# Minibinder design against a hemerythrin-like domain-containing protein from Archangium

Target sequence: MDPIELLTRQHEEAEALFQRVAVASGDEKTHLFRRLAYLLTLHTQLEERFFYPEVKLAETSDLIQHSYDDHAEAKALISQLLHLEVGDMQFEPALISLRESVEAHVAEERSVLFPQVRRLLSAEHLLRLGHELERGVNELTQPGALPAVSHDSQLGAI

Starting binder: SDEAREEIREIVDDIKRLARRVLRSAKSVSDDDDSADLFEDLEEAIDELEEILESGDDDDERFEKAVRKAITRIKRVLRQRRRELYLRALAR

In silico complex, binder last:
């Protein structure tokens, strides 16, 4: 699969989950948020371990650093949210902050980073990278591969 | 080409929509002088993107700089809003 299409599908899945969390309540909202936190953790780990190292070039170096900074902000917000009950007064403002932070990150990738990657990497290199990302998803979705998202914000910090 | 220009327009429209939503959300939380400067900077970046679209300029470098500026200013507004919400929680 094309690597940028794979990552874009994960962005779209996260957007759908944000919407479902926003309109849910009670135990369902807690379950949906945990699924969203898992998806975001998987996505950031996939990018940091498999995607960013392959696309980090002189031309993309600043954008890759911005992406790591964005991931750190998202991880901190996810940790904050996992320590709040969904009925807490601070849950909705933090959820909105996470959603907007993710949207700004996705906008930078879609509008700047991904077009540069397509210009700088050959079609053959992109094909190999797509296979590496598929293997990465299989690895990261195995039991125990990701720490439980109910722990702290250090998910994927290695 | 016409296809490349349409793709640029979609990207700019998406960024403009995000920026306006971020401004609306942040203004509902704060109206102090420091926040006003951040809002004005973001509004300026939005206007610049609109000018590029209306001019029909094909300069990819100018487009990329304007898009990166807008995204940077969106992120600054978001960080300021998050800081203010955090400080309000501490002041309870």
């Amino acid at each position: 699969m094309d690597p940028i299409e794979l990552l874009t599908r994960q962005h779209e899945e996260a957007e759908a989950l944000f919407q479902r969390v926003a309109v849910a309540s009670g135990d369902e909202k807690t379950h949906l948020f945990r699924r969203l936190a898992y998806l975001l953790t998987l996505h950031t780990q996939l990018e940091e371990r498999f995607f960013y190292p392959e696309v980090k070039l002189a031309e993309t170096s600043d954008l890759i650093q911005h992406s790591y900074d964005d991931h750190a902000e998202a991880k901190a917000l996810i940790s904050q949210l996992l320590h709040l009950e969904v009925g807490d007064m601070q849950f909705e403002p933090a959820l909105i902050s996470l959603r907007e932070s993710v949207e700004a990150h996705v906008a930078e990738e879609r509008s700047v980073l991904f077009p540069q990657v397509r210009r700088l990497l050959s079609a053959e290199h992109l094909l190999r990278l797509g296979h590496e990302l598929e293997r990465g998803v299989n690895e990261l979705t195995q039991p125990g591969a990701l720490p439980a998202v109910s722990h702290d914000s250090q998910l994927g910090a290695i | 080409s016409d296809e490349a220009r349409e793709e640029i327009r979609e990207i700019v429209d998406d960024i403009k929509r995000l920026a306006r939503r971020v401004l609306r959300s942040a203004k509902s939380v704060s109206d102090d002088d420091d926040s006003a400067d951040l809002f004005e900077d973001l509004e300026e970046a939005i206007d610049e993107l609109e000018e590029i679209l209306e001019s029909g300029d094909d300069d990819d470098e100018r487009f990329e700089k304007a898009v990166r500026k807008a995204i940077t200013r969106i992120k600054r507004v978001l960080r300021q809003r998050r800081r203010e919400l955090y400080l309000r929680a501490l002041a309870r």

All structures and binding effects here were predicted, not measured, and may be mistaken.

## Trial 1: R21Q, R82Y

The R21Q, R82Y mutant was classified as strongly affinity-reducing in the prediction. In the starting design, binder Arg21 on helix 1 formed a salt bridge with target Glu103, while Arg82 on helix 3 paired with target Glu73 and lay against Leu77. The mutant could not be placed reliably, perhaps because neutral side chains no longer complemented those acids. The starting design remained the parent, the best design so far.

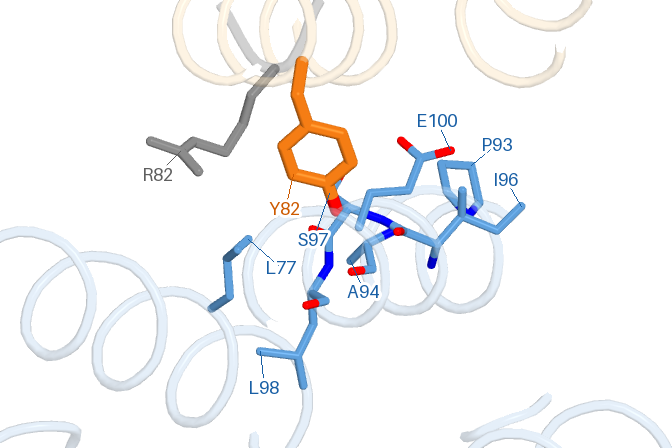
R82Y overlaid on the parent's pose near target Leu77, Ser97 and Glu100, with the old side chain gray, the new one orange and target residues blue. In every panel, a dashed line is a polar contact in that particular model; the discussion ignores those that don't recur across predictions.

## Trial 2: D14M, R82K

Incorporating D14M and R82K was predicted to leave affinity about the same. On helix 1, binder Met14 traded the aspartate's salt bridge with target Arg110 for packing against Ala107 and Arg110. Lys82 lost the contact with target Leu77 but still paired with Glu73, suggesting that either basic residue could serve there. The parent was kept.

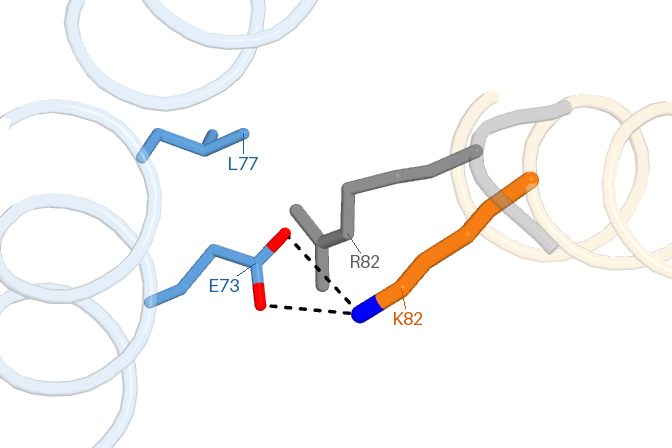
R82K beside target Glu73 and Leu77.

## Trial 3: D14E, S28A, E54D, A89L

For D14E, S28A, E54D and A89L, computed binding persisted essentially unchanged. Binder Glu14 preserved the charge and the salt bridge with target Arg110. Positions 28 and 54 had no lasting contact before or after. On helix 3, Leu89 packed against target Gln90, which alanine had only grazed, with no net benefit. None of the changes was kept.

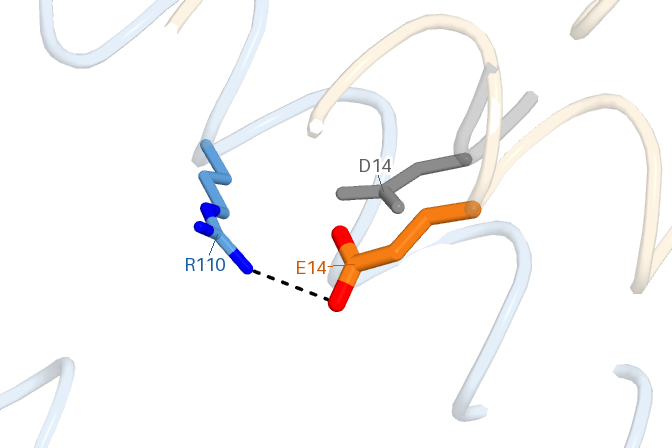
D14E beside target Arg110.

## Trial 4: R68L, R88Q

In this binder, R68L with R88Q boosted predicted binding. On helix 3, binder Arg68 had rested on target Leu63 and Val112 without a salt bridge; Leu68 packed on Leu63 and Glu108. A compact hydrophobic side chain plausibly suited this partly nonpolar patch better, although Gln88, which like the arginine before it made no steady contact, may have contributed.

Elsewhere, binder Val22 gained packing on target Glu100, Val67 replaced Glu64 against target Val112, and Arg81 exchanged its salt bridge with target Glu100 for a hydrogen bond to Ser97. This variant became the parent.

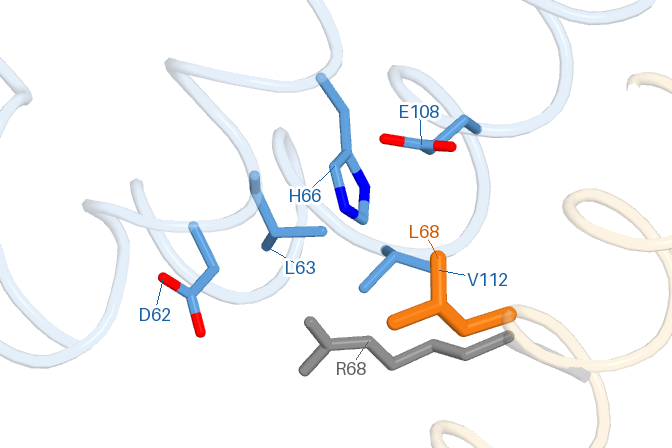
R68L among target Leu63, Glu108 and Val112.

## Trial 5: L68M, R79M

Relative to the parent, L68M and R79M made the modelled interaction much weaker. Binder Met68 kept the leucine's contacts and added target Val112, and Arg81 regained its salt bridge with target Glu100. However, Met79 on helix 3 lost the arginine's salt bridge with target Glu73 and found no other partner. That loss seemed the likelier cause, though it was not tested alone. Both changes were dropped.

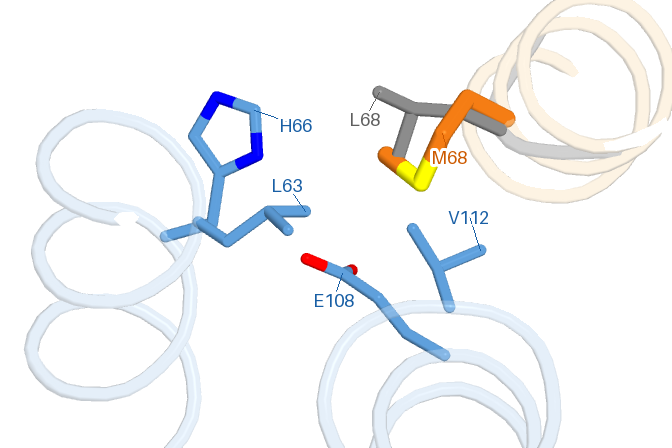
L68M among target Leu63, Glu108 and Val112.

## Trial 6: L18K, V67G, L78K, R79Y

Given L18K, V67G, L78K and R79Y, the binder was expected to bind far worse. No dependable pose emerged. In the parent, binder Leu18 packed on target Glu103 and Ala104, Val67 on Val112, and Leu78 on Glu100, while Arg79 paired with Glu73. The lysines put charges into packing positions, glycine removed a side chain and may have loosened helix 3, and tyrosine could not form a salt bridge. Any of these could have mattered, and the parent stood.

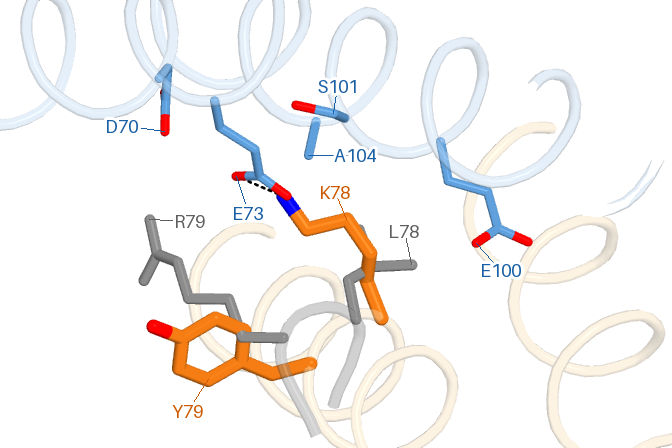
L78K and R79Y near target Asp70, Glu73, Glu100 and Ala104.

## Trial 7: D14Q, R21K

The D14Q, R21K mutant was classified as affinity-enhancing in the prediction. Binder Asp14 no longer had a steady contact in the parent, and Gln14 only brushed target Ala107. Lys21 kept the salt bridge with target Glu103 and added packing on Glu100, despite lying near the like-charged Arg99. Binder Arg81 gained a hydrogen bond to the backbone of target Pro93 and packing on Ile96, and Leu85 settled on Pro93, while Val67 left target Val112.

Removing an acid while keeping a base may have suited this acidic face, but the two effects could not be separated. Both changes were carried forward.

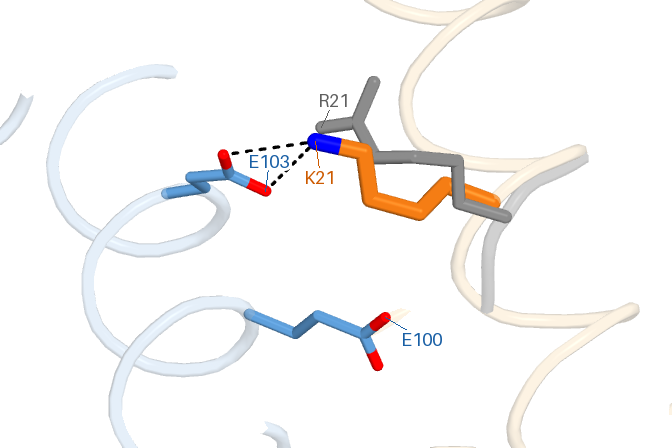
R21K beside target Glu100 and Glu103.

## Trial 8: R82E, L85S

Incorporating R82E and L85S was predicted to reduce affinity. Binder Glu82 swapped the arginine's packing on target Leu77 for a hydrogen bond to Ser97, and the small, polar Ser85 lost the leucine's contact with Pro93. Binder Arg81 also lost its backbone hydrogen bond, among other losses, while helix 1 gained contacts with target Arg110 and Ser111. Poorer packing and an added acid near target Glu73 probably outweighed those gains. The parent was retained.

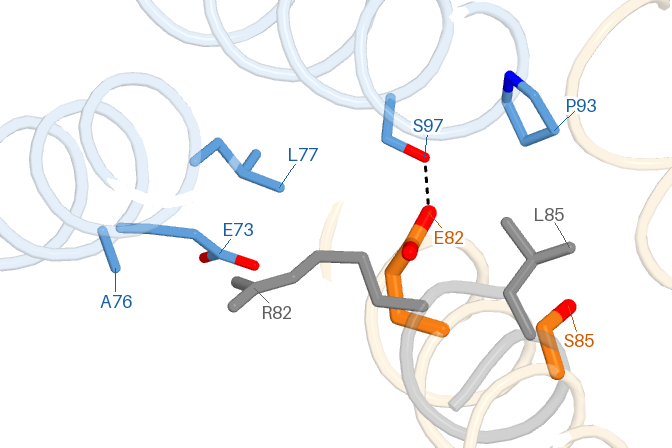
R82E and L85S near target Glu73, Leu77, Pro93 and Ser97.

## Trial 9: S25H, E64Q, K75Y, R92S

For S25H, E64Q, K75Y and R92S, computed binding deteriorated sharply. The complex had no trustworthy arrangement. In the parent, binder Lys75, midway along helix 3, bridged target Asp70 and Glu108 and packed on Ala104. Ser25 hydrogen-bonded to target Glu100, Glu64 paired with Arg119, and the terminal Arg92 just reached Gln90. Neutralizing position 75 between two acids was a plausible cause, as were the lost charge at 64 and the added bulk at 25. The variant was discarded.

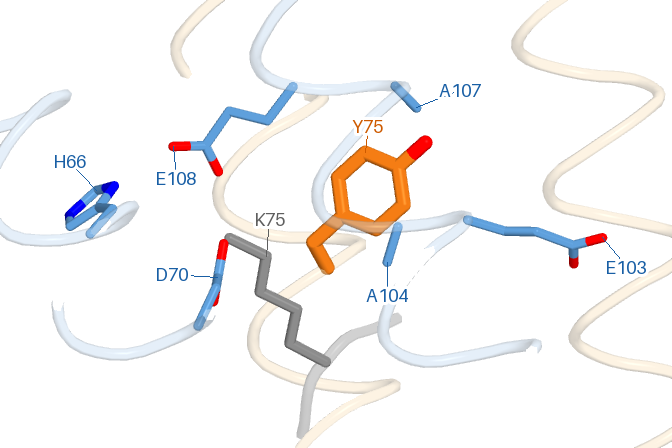
K75Y overlaid on the parent's pose near target Asp70, Ala104 and Glu108.

## Trial 10: Q14A, K21E, L68I, K75I

In this binder, Q14A, K21E, L68I and K75I greatly reduced predicted binding. The binder's position was left uncertain. On the parent's pose, binder Glu21 would have faced target Glu103 with a like charge, and Ile75 would have offered no charge to Asp70 and Glu108. Those looked more damaging than trimming the marginal Gln14 or reshaping Leu68 against target Leu63, though none was isolated. The parent stayed.

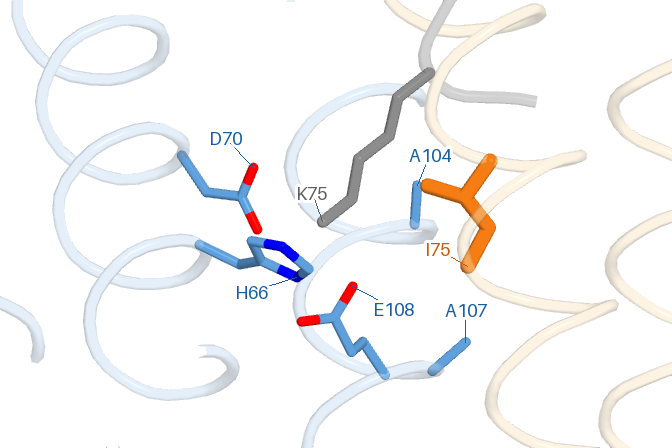
K75I overlaid on the parent's pose near target Asp70, Ala104 and Glu108.

## Trial 11: Q14F, E64S

Relative to the parent, Q14F and E64S made the modelled interaction weaker. Binder Phe14 packed more fully on target Ala107, and Ile11 gained contact with Ser111. Early in helix 3, however, the short, neutral Ser64 lost the glutamate's salt bridge with target Arg119. That charge pair was apparently worth more than the added packing, so the changes were not adopted.

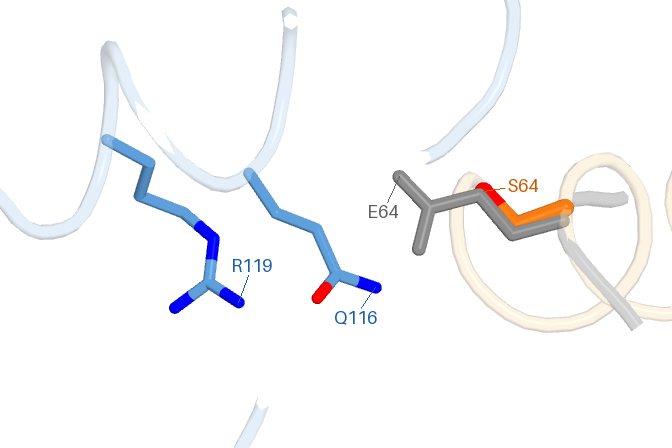
E64S near target Gln116 and Arg119.

## Trial 12: I15V, S25W, I74K, L78Y

Given I15V, S25W, I74K and L78Y, the binder was expected to bind much more poorly. No convincing complex was obtained. Binder Ile15 had made no steady target contact, and Ile74 had only skimmed target Ala104, so changing them may have disturbed the binder's own packing. Ser25 and Leu78 had both met target Glu100, where large aromatic rings might have crowded the helices apart. The parent was unchanged.

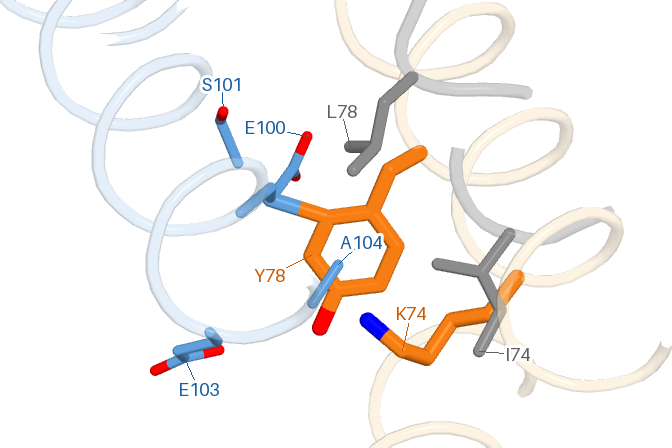
L78Y and I74K near target Glu100, Glu103 and Ala104.

## Trial 13: K21Y, I74W

The K21Y, I74W mutant was classified as affinity-reducing in the prediction. Binder Tyr21 lost the lysine's contacts, including the salt bridge with target Glu103. Trp74 packed on target Ala104, but Leu18 and Val22 lost their target contacts, suggesting that helix 1 had been pushed away or had lost its anchor. New contacts from binder Arg81 to target Glu100 and from Arg82 to Ser97 did not compensate. Neither change was kept.

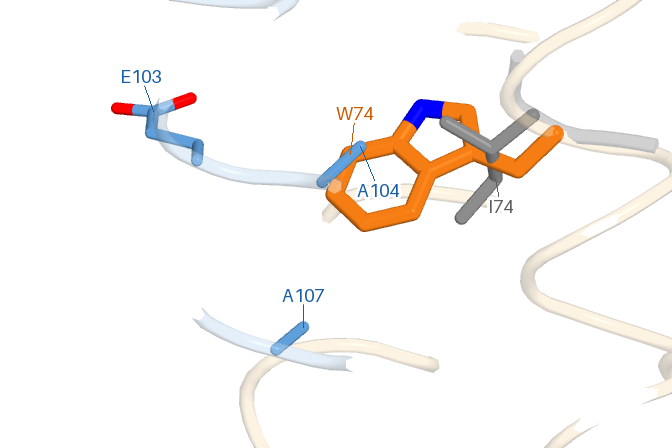
I74W near target Glu103, Ala104 and Ala107.

## Trial 14: K21R, E40K, I71T, R92Q

Incorporating K21R, E40K, I71T and R92Q was predicted to lower affinity. Binder Arg21 still paired with target Glu103 but no longer packed on Glu100. On helix 3, Thr71 kept the isoleucine's packing on target Glu108 and added a hydrogen bond, but lost Ala107. Position 40 stayed off the interface, and Gln92 lost a faint contact with target Gln90.

Binder Leu18 and Val67 gained packing, while Ser25 and Arg81 lost hydrogen bonds. Reduced hydrophobic coverage at 71 may have contributed, as may undoing R21K. The parent was retained.

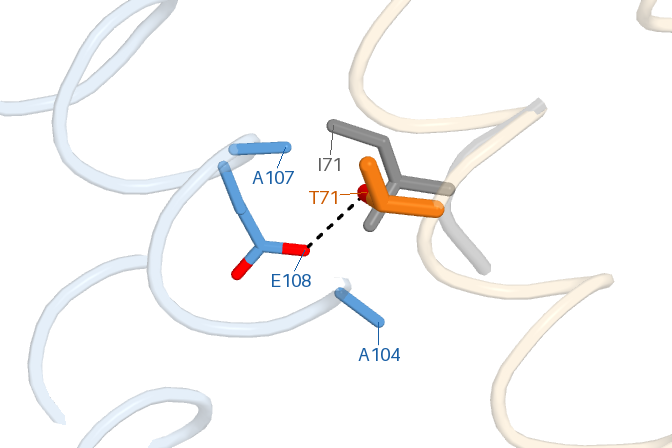
I71T near target Ala104, Ala107 and Glu108.

## Trial 15: A26L, D34E, D60V, L78I

For A26L, D34E, D60V and L78I, computed binding improved. Binder Ile78 packed on target Glu100 as leucine had, Val60 came lightly against target Arg119, and positions 26 and 34 remained without steady contacts. Binder Ile11 and Val67 regained packing on target Ser111 and Val112, while Lys21 and Lys75 lost packing on Glu100 and Asp70 but kept their salt bridges. These small shifts did not clearly explain the gain. All four changes entered the new parent.

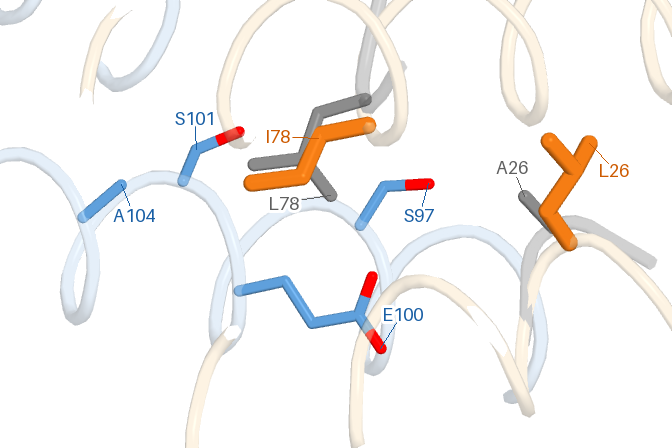
L78I and A26L near target Ser97, Glu100 and Ala104.

## Trial 16: I11L, K21R, K75L, R81Q

In this binder, I11L, K21R, K75L and R81Q severely reduced predicted binding. The pose could not be established. The changes at binder positions 11 and 21, facing target Ser111 and Glu103, were conservative. Leu75, however, removed the charge between target Asp70 and Glu108, and Gln81 shortened the side chain that had reached Pro93, Ile96 and Ser97. Every replacement of Lys75 had coincided with an unresolved pose, though always alongside other changes. The parent stood.

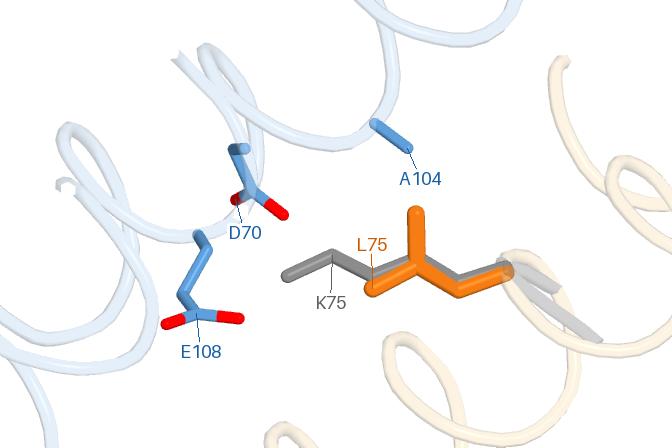
K75L overlaid on the parent's pose near target Asp70, Ala104 and Glu108.

## Trial 17: K65E, L85M

Relative to the parent, K65E and L85M made the modelled interaction neither appreciably stronger nor weaker. Binder position 65 had no steady target contact with either charge. Met85 packed on target Pro93 just as leucine had, suggesting that either sizeable hydrophobic side chain would do. The parent was kept.

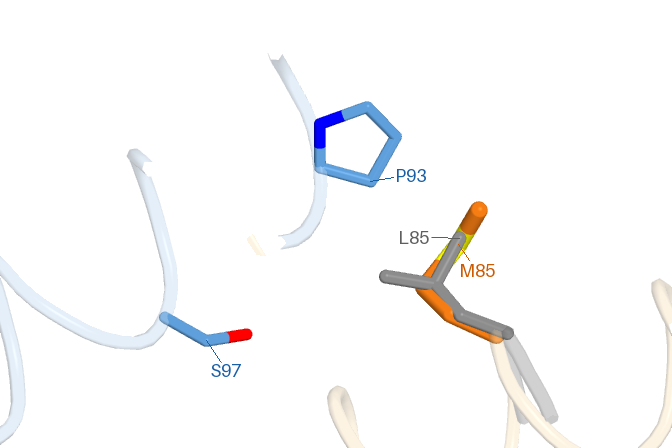
L85M beside target Pro93 and Ser97.

## The final design

The best design came from trial 15 and carried D14Q, R21K, A26L, D34E, D60V, L68 in place of arginine (R68L), L78I and R88Q. It was predicted to bind far better than the starting design, through a confidently modelled interface.

Final binder: SDEAREEIREIVDQIKRLARKVLRSLKSVSDDDESADLFEDLEEAIDELEEILESGDDDVERFEKAVLKAITRIKRVIRQRRRELYLQALAR

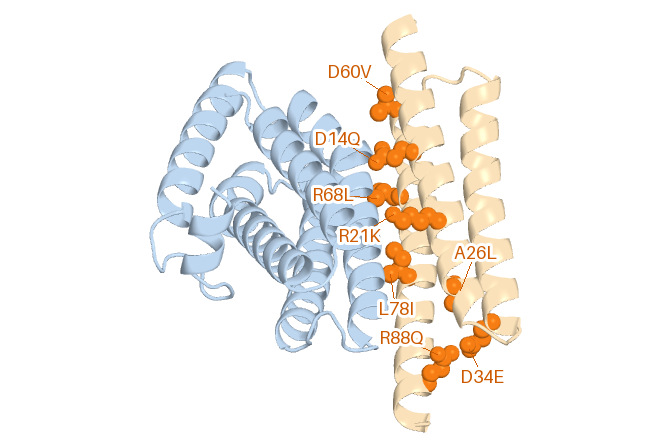
The final complex, with the target pale blue, the binder pale orange and side chains that differ from the start as orange spheres.

## What the predictions favored

Binder helices 1 and 3 carried the interface, against a largely acidic helical face. The predictions favored basic side chains opposite its acids: binder Lys75 between target Asp70 and Glu108, Lys21 at Glu103, and Arg79 and Arg82 at Glu73, with lysine also tolerated at 82. Binder Arg81 supplied hydrogen bonds to target Ser97 and the Pro93 backbone, and Ser25 bonded to Glu100. Opposite target Arg119 and Gln116, the preference was for an acid, binder Glu64.

Packing favored aliphatic side chains: binder Leu68 on target Leu63, Ile71 on Ala107 and Glu108, Leu18 on Glu103 and Ala104, Val22 and Ile78 on Glu100, Ile11 on Ser111, Val67 on Val112, and leucine or methionine at 85 on Pro93. Binder position 14 accepted varied chemistry.

Since changes always came in groups, these preferences were inferences. The predictions argued against neutralizing or reversing the paired charges, putting polar or charged residues into the packing positions, and adding bulky aromatics at binder positions 25, 74 and 78.